# Nanobody replacements against TrfA

Target, TrfA from Piscirickettsia: MPVSQPVWAIQTSTFRVQSSLYSIKNKANQRRIYNQEQIPSIGPYHIILTGEELLQYDLAVLYSIIHKGQQTNPTANKINISIAEILQALQSSDGSSQRKAIHRSIERNAQMQIYLQSAHKNYQFNQIEFFDFNKITKNYSITLAKEHFELEKAHPCQINLFTRNALAQGLTSWLYGFIISSTEQALQLSMDQLRILCGAEIKNHYAFKGCVARSIEILQKINLIEANWAINQQNILQLTRKQPTNSLQNMPSRLINLT

Starting nanobody, numbered sequentially along the chain: QVQLQESGGGLVQAGGSLRLSCAASAASLSKYNVGWYRQAPGKERAAAAAASALGKTYAADSVKGRFTISRDNAKNTVYLQMNSLKPEDTAVYYCAADLVATGAETYWGQGTQVTVSS

This is the structural model for those sequences.
């Protein structure tokens, strides 16, 4: 029997969560316009952008679409999803401003040109290659770039969408993605490294440190990291992530109660 | 490795109410996302209601306003209060807990039958 997808897990690639591609900037602030500008990142790729700045909210929208695709047909890059389904995944109230925000987010993800540069292979793509919105049915037909599949195989990470969408969309959701995508059990990062990587505009070191501490406390409460984390006297965040159970090896689909 | 056991299912007339309980053992539910899922005859299992480890809740459109998920971490138990029941709510109801980090593992109960007569 085919193994069913986990209910809330999505498969994605580390470049989306180990960089400022989706920055923590406040949604209300004016977005930058990139013109072939390299952004801060770690991992195998230099990331060069052309388009309107993407925020953590825009990643929540994209991941809601990816989740629908992986639940219905994980081998296809064409996804049908209603605007109501996106609102539900985001756990958002439903009004004209929220629907407009979703539509603008889909437009931004479709308009952002991404160039990933590495030692062996380069990619140039838009996250969303095409989309169409039916004003009568309120359905999107969305075509993801085919590069999604290759990038997911090359540098995979698994995200719990329900957990991520329960977090505030900003520093906390960014730290969740960064920590869960790490291959290291123990992480050490200076406040300066974090500020640069997450795309923060806060210049006040004490204010940013306070935001990081509050976000880490939330992530500790949900069992993402061990309780012994600290920011030391040199302003280095030290934490140990809890070991995730490998879903592909330890979680076969079971229908015991239905047979 | 959390183990889940549902109870509280049964036969009820349309317009009635039921309260499902899900007792957890072998691990604390306080660090899991929890949910109630249902499978009607001939249909796939679908989420009815869920609560994050931080307490944020989700309810499917078909049950909004009628079903309420709650948890009591001191009793290590999840509840589903089902009001204004309809025949289309007839299904096997499953309690589930999933790992907050990746969602890689979902632990399921055995299920409890709810039948709503017209």
């Amino acid at each position: 029997m085919p193994v069913s997808q986990p209910v809330w897990a999505i498969q994605t690639s580390t470049f989306r969560v180990q960089s400022s591609l989706y920055s923590i900037k406040n949604k209300a602030n004016q977005r930058r316009i990139y013109n072939q500008e390299q952004i801060p990142s770690i991992g195998p790729y230099h990331i060069i952008l052309t388009g309107e700045e993407l925020l953590q909210y825009d990643l929540a929208v994209l991941y809601s679409i990816i989740h629908k695709g992986q639940q219905t047909n994980p081998t296809a890059n064409k996804i049908n999803i209603s605007i109501a389904e996106i609102l539900q995944a985001l756990q958002s109230s439903d009004g004209s401003s929220q629907r407009k925000a979703i539509h603008r987010s889909i437009e931004r993800n479709a308009q952002m040109q991404i160039y990933l540069q590495s030692a062996h292979k380069n990619y140039q793509f838009n996250q969303i290659e095409f989309f169409d919105f039916n004003k009568i049915t309120k359905n999107y037909s969305i075509t993801l770039a085919k590069e999604h599949f290759e990038l997911e195989k090359a540098h995979p990470c698994q995200i719990n969408l329900f957990t991520r969408n329960a977090l505030a969309q900003g520093l906390t959701s960014w730290l969740y993605g960064f920590i869960i995508s790490s291959t290291e059990q123990a992480l050490q990062l200076s406040m300066d490294q974090l500020r640069i990587l997450c795309g923060a505009e806060i210049k006040n070191h004490y204010a940013f440190k306070g935001c990081v501490a509050r976000s880490i406390e939330i992530l500790q409460k949900i069992n993402l990291i061990e309780a012994n984390w600290a920011i030391n006297q040199q302003n280095i965040l030290q934490l140990t992530r809890k070991q995730p159970t490998n879903s592909l090896q330890n979680m076969p689909s079971r229908l015991i109660n239905l047979t | 490795q959390v183990q889940l056991q549902e109870s509280g299912g049964g036969l009820v007339q349309a317009g009635g109410s039921l309260r499902l309980s899900c007792a957890a053992s072998a691990a604390s539910l306080s660090k899991y996302n929890v949910g109630w899922y249902r499978q009607a005859p001939g249909k796939e299992r679908a989420a009815a209601a869920a609560a994050s480890a931080l307490g944020k809740t989700y309810a499917a459109d078909s049950v909004k306003g009628r079903f309420t998920i709650s948890r009591d971490n001191a009793k290590n138990t999840v509840y589903l209060q089902m009001n204004s029941l309809k025949p289309e709510d007839t299904a096997v109801y499953y309690c589930a807990a999933d790992l907050v980090a990746t969602g890689a593992e979902t632990y399921w109960g055995q299920g409890t039958q709810v039948t709503v007569s017209s």

All structures and outcomes came from computation, not from experiment.

## Step 1: methionine in place of Leu99

Applied to the starting sequence, methionine at CDR3 position 99 was predicted to be binding-neutral and was not kept. Both residues hydrogen-bonded to target Asn160 through their backbone, which suggested that the side chain mattered little. The pose shifted, bringing the binder's framework against target Pro2 without net benefit.

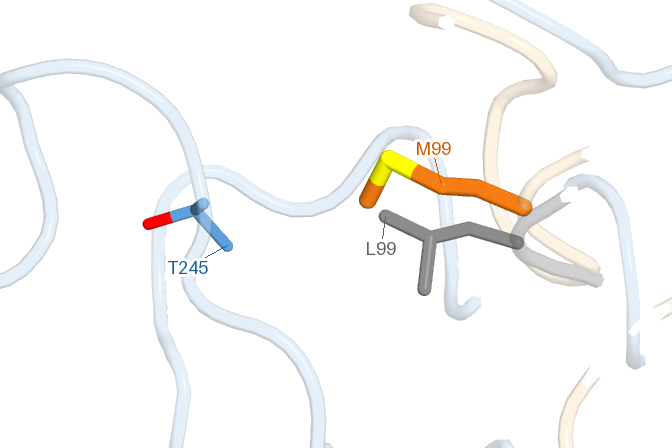
Methionine in place of Leu99 near target Thr245, with the old side chain gray, the new one orange and the target blue. The close-ups each come from a single predicted structure, whose polar contacts are dashed; a bond that most other predictions lack is treated as absent in the text.

## Step 2: threonine in place of Ala59

This CDR2 replacement left predicted affinity about the same and was dropped. Alanine had only grazed target Gln88, and threonine found no lasting partner.

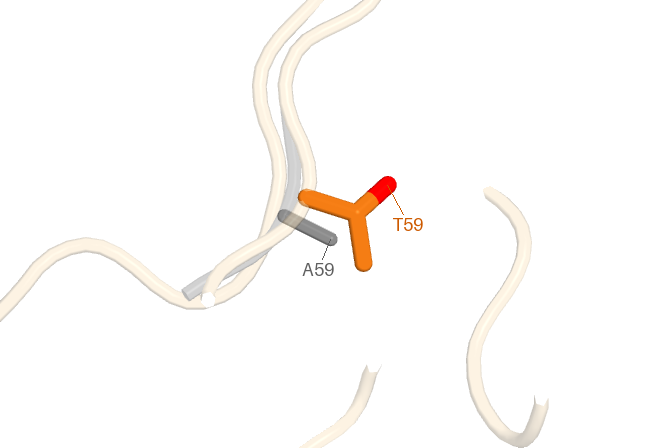
Threonine in place of Ala59, with no target residue near enough to draw.

## Step 3: histidine in place of Tyr58

Histidine at CDR2 position 58 made the binder stick more tightly in the model, giving a new parent sequence. The smaller ring lay against target Gln88 and Phe162 as tyrosine had, so the gain may have been indirect. Binder Asn33 and Asp98 now touched target Trp8, and binder Val100 added a backbone hydrogen bond to target Asn160.

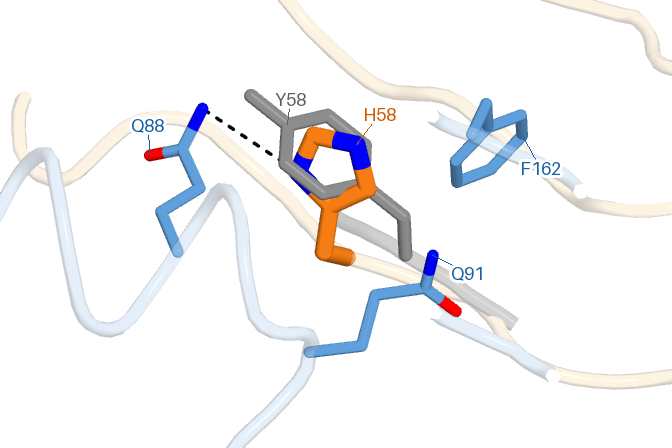
Histidine in place of Tyr58, with target Gln88, Gln91 and Phe162.

## Step 4: alanine in place of Gly103

Applied to the parent sequence, this CDR3 replacement strongly disfavored predicted binding and was discarded. Glycine had formed a backbone hydrogen bond to Gln158, in a target strand. Alanine instead pressed against target Ala9, Gln158 and Asn160, and the backbone bond to Asn160 passed from binder Val100 to Thr102. Even a methyl group seemed enough to disturb the loop's fit.

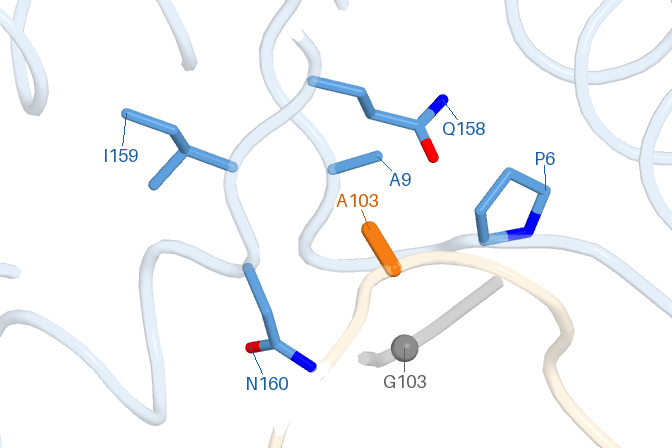
Alanine in place of Gly103, with target Pro6, Ala9, Gln158, Ile159 and Asn160.

## Step 5: arginine in place of Glu105

This CDR3 replacement was neutral for computed affinity and was not retained. Both side chains merely brushed target Pro6, which probably explained why reversing the charge did so little.

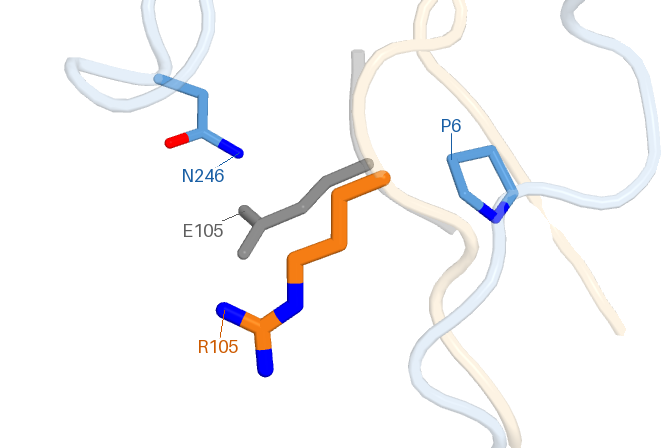
Arginine in place of Glu105, with target Pro6 and Asn246.

## Step 6: alanine in place of Val100

Alanine at CDR3 position 100 tightened modelled binding and entered the parent sequence. It preserved valine's backbone hydrogen bonds to target Asn160 and Thr163 and its contact with Ile222, while no longer packing against Thr163. Binder Lys31 and Thr102 gained hydrogen bonds to target Lys221 and Gln158, respectively, although binder His58 lost target Phe162. The smaller side chain may have let the loop settle more comfortably.

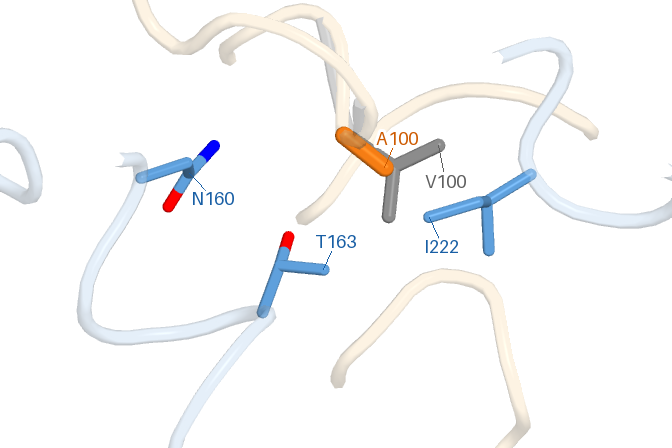
Alanine in place of Val100, with target Asn160, Thr163 and Ile222.

## Step 7: glycine in place of Asp98

Glycine at CDR3 position 98 heavily disfavored binding in the prediction and was set aside. Aspartate had rested against target Trp8 and hydrogen-bonded to Asn160, whereas glycine only skimmed Val7. The pose moved, and binder Gly103 lost its bond to target Gln158, suggesting that aspartate had anchored the loop.

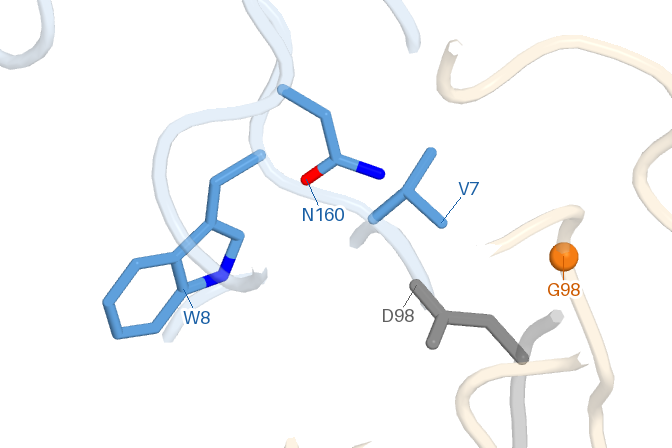
Glycine in place of Asp98, with target Val7, Trp8 and Asn160.

## Step 8: tyrosine in place of His58, arginine in place of Glu105

Together, these replacements enhanced predicted affinity, and both joined the parent sequence. Histidine had been touching target Gln88 and Gln91; tyrosine kept Gln88 and regained Phe162, an aromatic partner. Arginine gave up glutamate's contact with target Val3 and made no stable one of its own. Binder Leu54 traded target Ile218 for Ala166 and Leu167.

Neither replacement could be credited alone. Arginine had been neutral and histidine had outperformed tyrosine before Ala100 arrived, so these preferences apparently depended on the surrounding sequence.

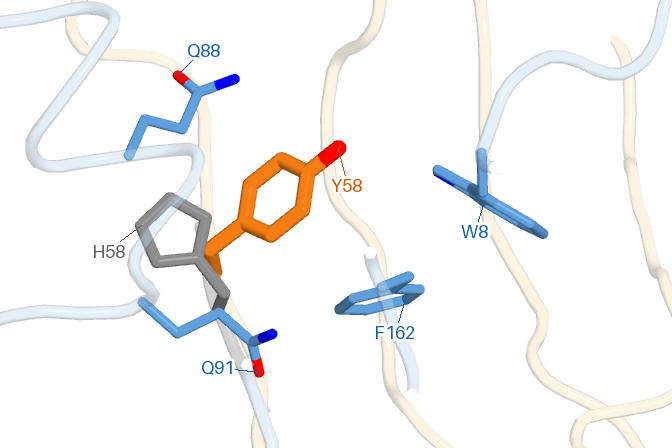
Tyrosine in place of His58, with target Trp8, Gln88, Gln91 and Phe162.

## Step 9: lysine in place of Thr106

Lysine at CDR3 position 106 made the modelled binder hold much less tightly and was dropped. Threonine had both packed against target Val7 and hydrogen-bonded to its backbone. The long, charged lysine only glanced along target residues Ser4 to Val7, and binder Asp98 lost target Trp8 and Asn160. A short hydroxyl-bearing side chain seemed better matched to this exposed backbone.

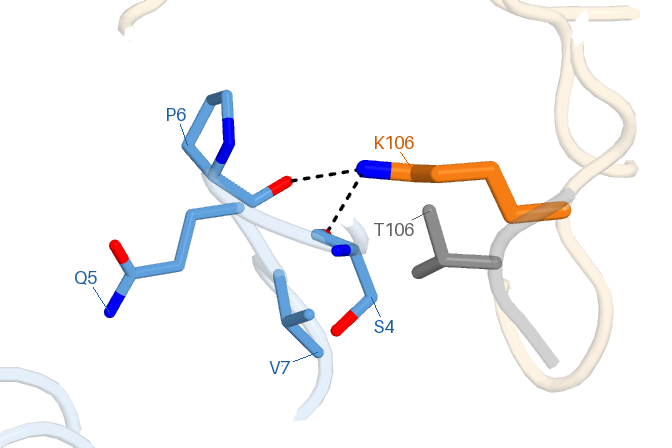
Lysine in place of Thr106, with target Ser4, Gln5, Pro6 and Val7.

## Step 10: tyrosine in place of Asp98

Applied to the parent sequence, tyrosine at position 98 strongly disfavored computed binding and was not kept. It met target Pro6 instead of Trp8 and Asn160, and the pose changed, costing binder Lys31 its bond to target Lys221. The ring was probably too bulky for aspartate's site.

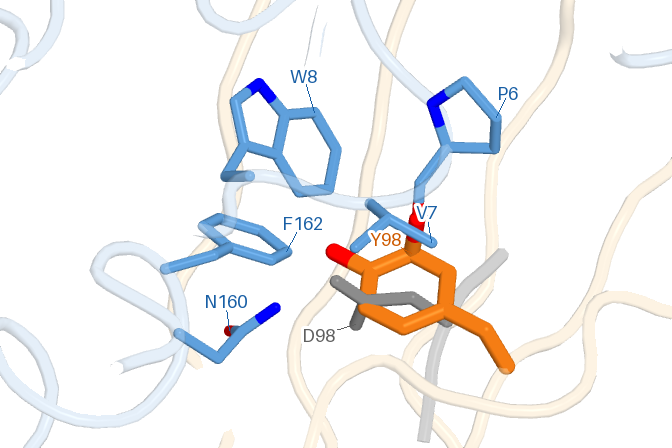
Tyrosine in place of Asp98, with target Pro6, Val7, Trp8, Asn160 and Phe162.

## Step 11: glutamate in place of Asp98

This replacement sharply reduced predicted affinity and was discarded. Glutamate kept the charge and the hydrogen bond to target Asn160 but lost Trp8. Binder Lys31, Gly103 and Thr106 also lost their hydrogen bonds. With glycine and tyrosine faring poorly too, the site appeared to need aspartate's exact reach, beyond charge alone.

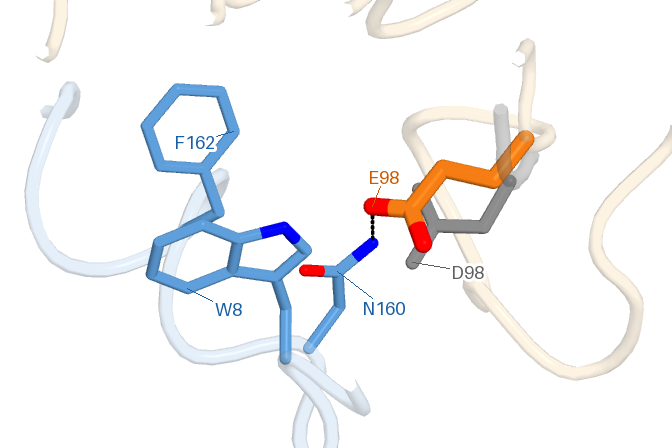
Glutamate in place of Asp98, with target Trp8, Asn160 and Phe162.

## Step 12: phenylalanine in place of Lys31, glutamate in place of Asp98

The pair loosened modelled binding greatly, and neither was retained. In CDR1, phenylalanine kept lysine's contact with target Asn223 but lacked its hydrogen bond to the Lys221 backbone. Glutamate again held target Asn160 and lost Trp8. Because glutamate alone had caused a large drop, phenylalanine's own effect remained unclear.

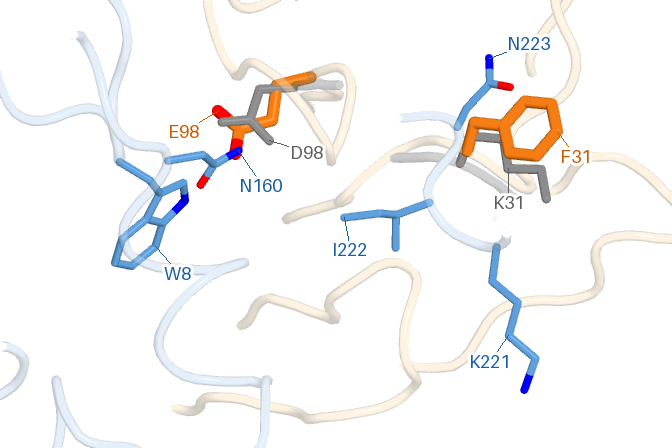
Phenylalanine in place of Lys31 and glutamate in place of Asp98, with target Trp8, Asn160, Lys221, Ile222 and Asn223.

## Step 13: histidine in place of Lys56

This CDR2 replacement was computed to be binding-neutral, so the parent sequence stood. Both residues leaned on target Ala166, a simple contact that apparently needed no positive charge.

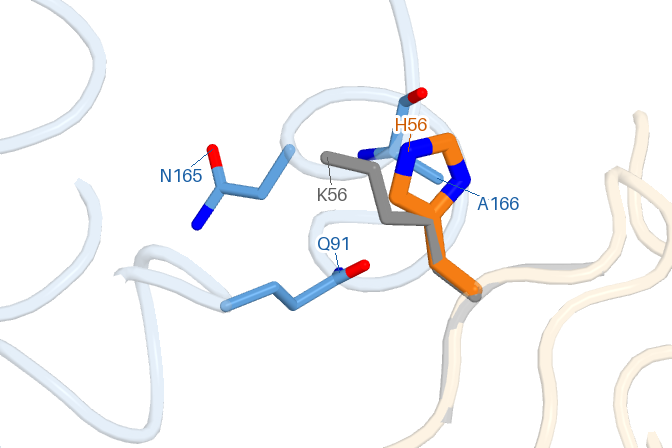
Histidine in place of Lys56, with target Gln91, Asn165 and Ala166.

## Step 14: aspartate in place of Ala100

Aspartate at position 100 greatly reduced predicted affinity and was set aside. Alanine's backbone bonds to target Asn160 and Thr163 disappeared, and aspartate lay against Pro244 in a shifted pose. A carboxylate was probably costly to bury near target Ile222, where valine had been accepted and alanine preferred.

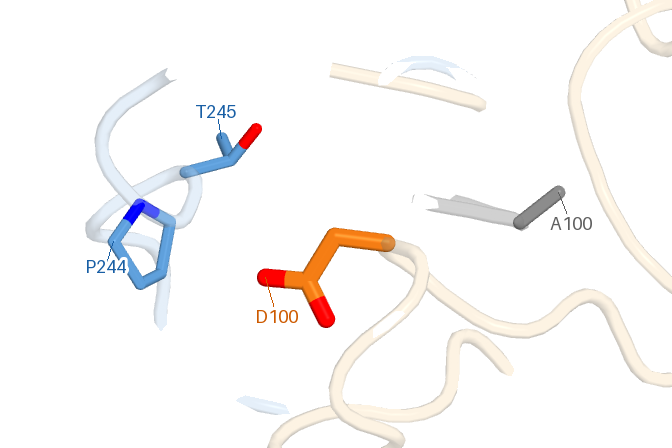
Aspartate in place of Ala100, with target Pro244 and Thr245 and the old binder laid onto the new pose.

## Step 15: proline in place of Leu54, valine in place of Thr106

With both replacements, the binder was expected to stick far less tightly, and they were dropped. In CDR2, leucine had covered target Ala166, Leu167 and Ile222, while proline reached only Ile222. Valine, shaped like threonine but lacking its hydroxyl, lost the bond to target Val7 and touched Pro6 instead. Either change could have driven the decline.

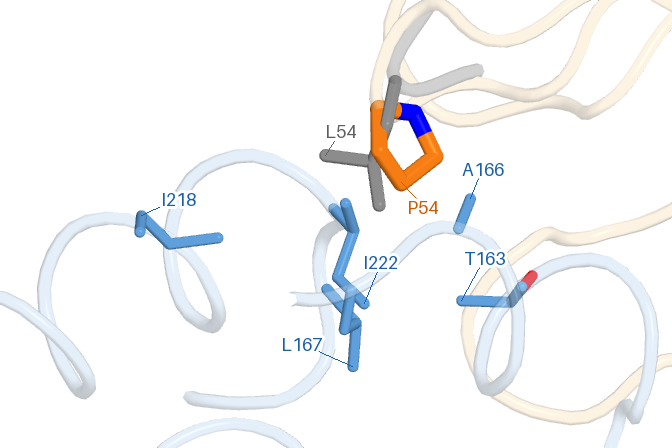
Proline in place of Leu54, with target Thr163, Ala166, Leu167, Ile218 and Ile222.

## Step 16: glycine in place of Ser52

Glycine at CDR2 position 52 was binding-neutral in the prediction and was not adopted. Serine's packing against target Phe162 dwindled to a faint touch, suggesting that it had contributed little.

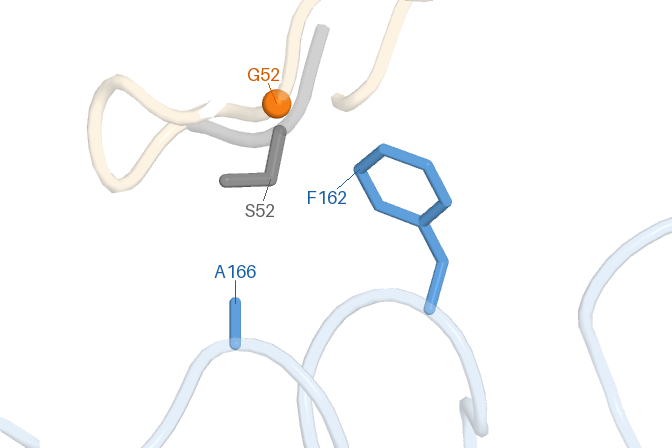
Glycine in place of Ser52, with target Phe162 and Ala166.

## The final design

The best design came from step 8 and differed from the start only by Ala100 and Arg105, since position 58 had returned to tyrosine. Its predicted binding was far better than the start's, and its interface was modelled with confidence.

Final sequence: QVQLQESGGGLVQAGGSLRLSCAASAASLSKYNVGWYRQAPGKERAAAAAASALGKTYAADSVKGRFTISRDNAKNTVYLQMNSLKPEDTAVYYCAADLAATGARTYWGQGTQVTVSS

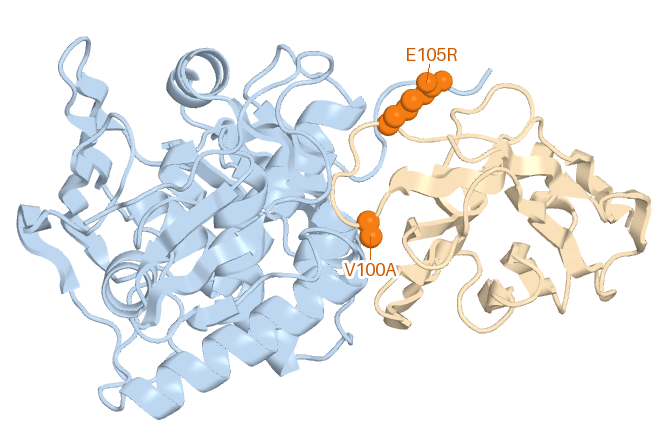
The final complex, with the target pale blue, the binder pale orange and side chains that differ from the start as orange spheres.

## What the predictions favored

The predictions favored a CDR3 whose backbone, at binder positions 99, 100, 101 and 103, hydrogen-bonded to target Gln158, Asn160, Thr163 and Tyr176. That arrangement did best with aspartate at 98 contacting target Trp8 and Asn160, a small nonpolar residue at 100, glycine at 103 and threonine at 106 against target Val7.

Around this core, binder Leu54 covered the hydrophobic patch of target Ala166, Leu167 and Ile222, and binder Lys31 bonded to the target's Lys221 backbone, though neither was varied alone. Binder position 58 accepted either tyrosine or histidine beside target Gln88 and Phe162, with the better choice apparently depending on context. Binder positions 52, 56, 59, 99 and 105 tolerated the replacements tried.

The changes to avoid, by these predictions, were shortening or enlarging the binder's Asp98, placing a negative charge at 100, adding a side chain at 103 and putting a long, charged residue at 106.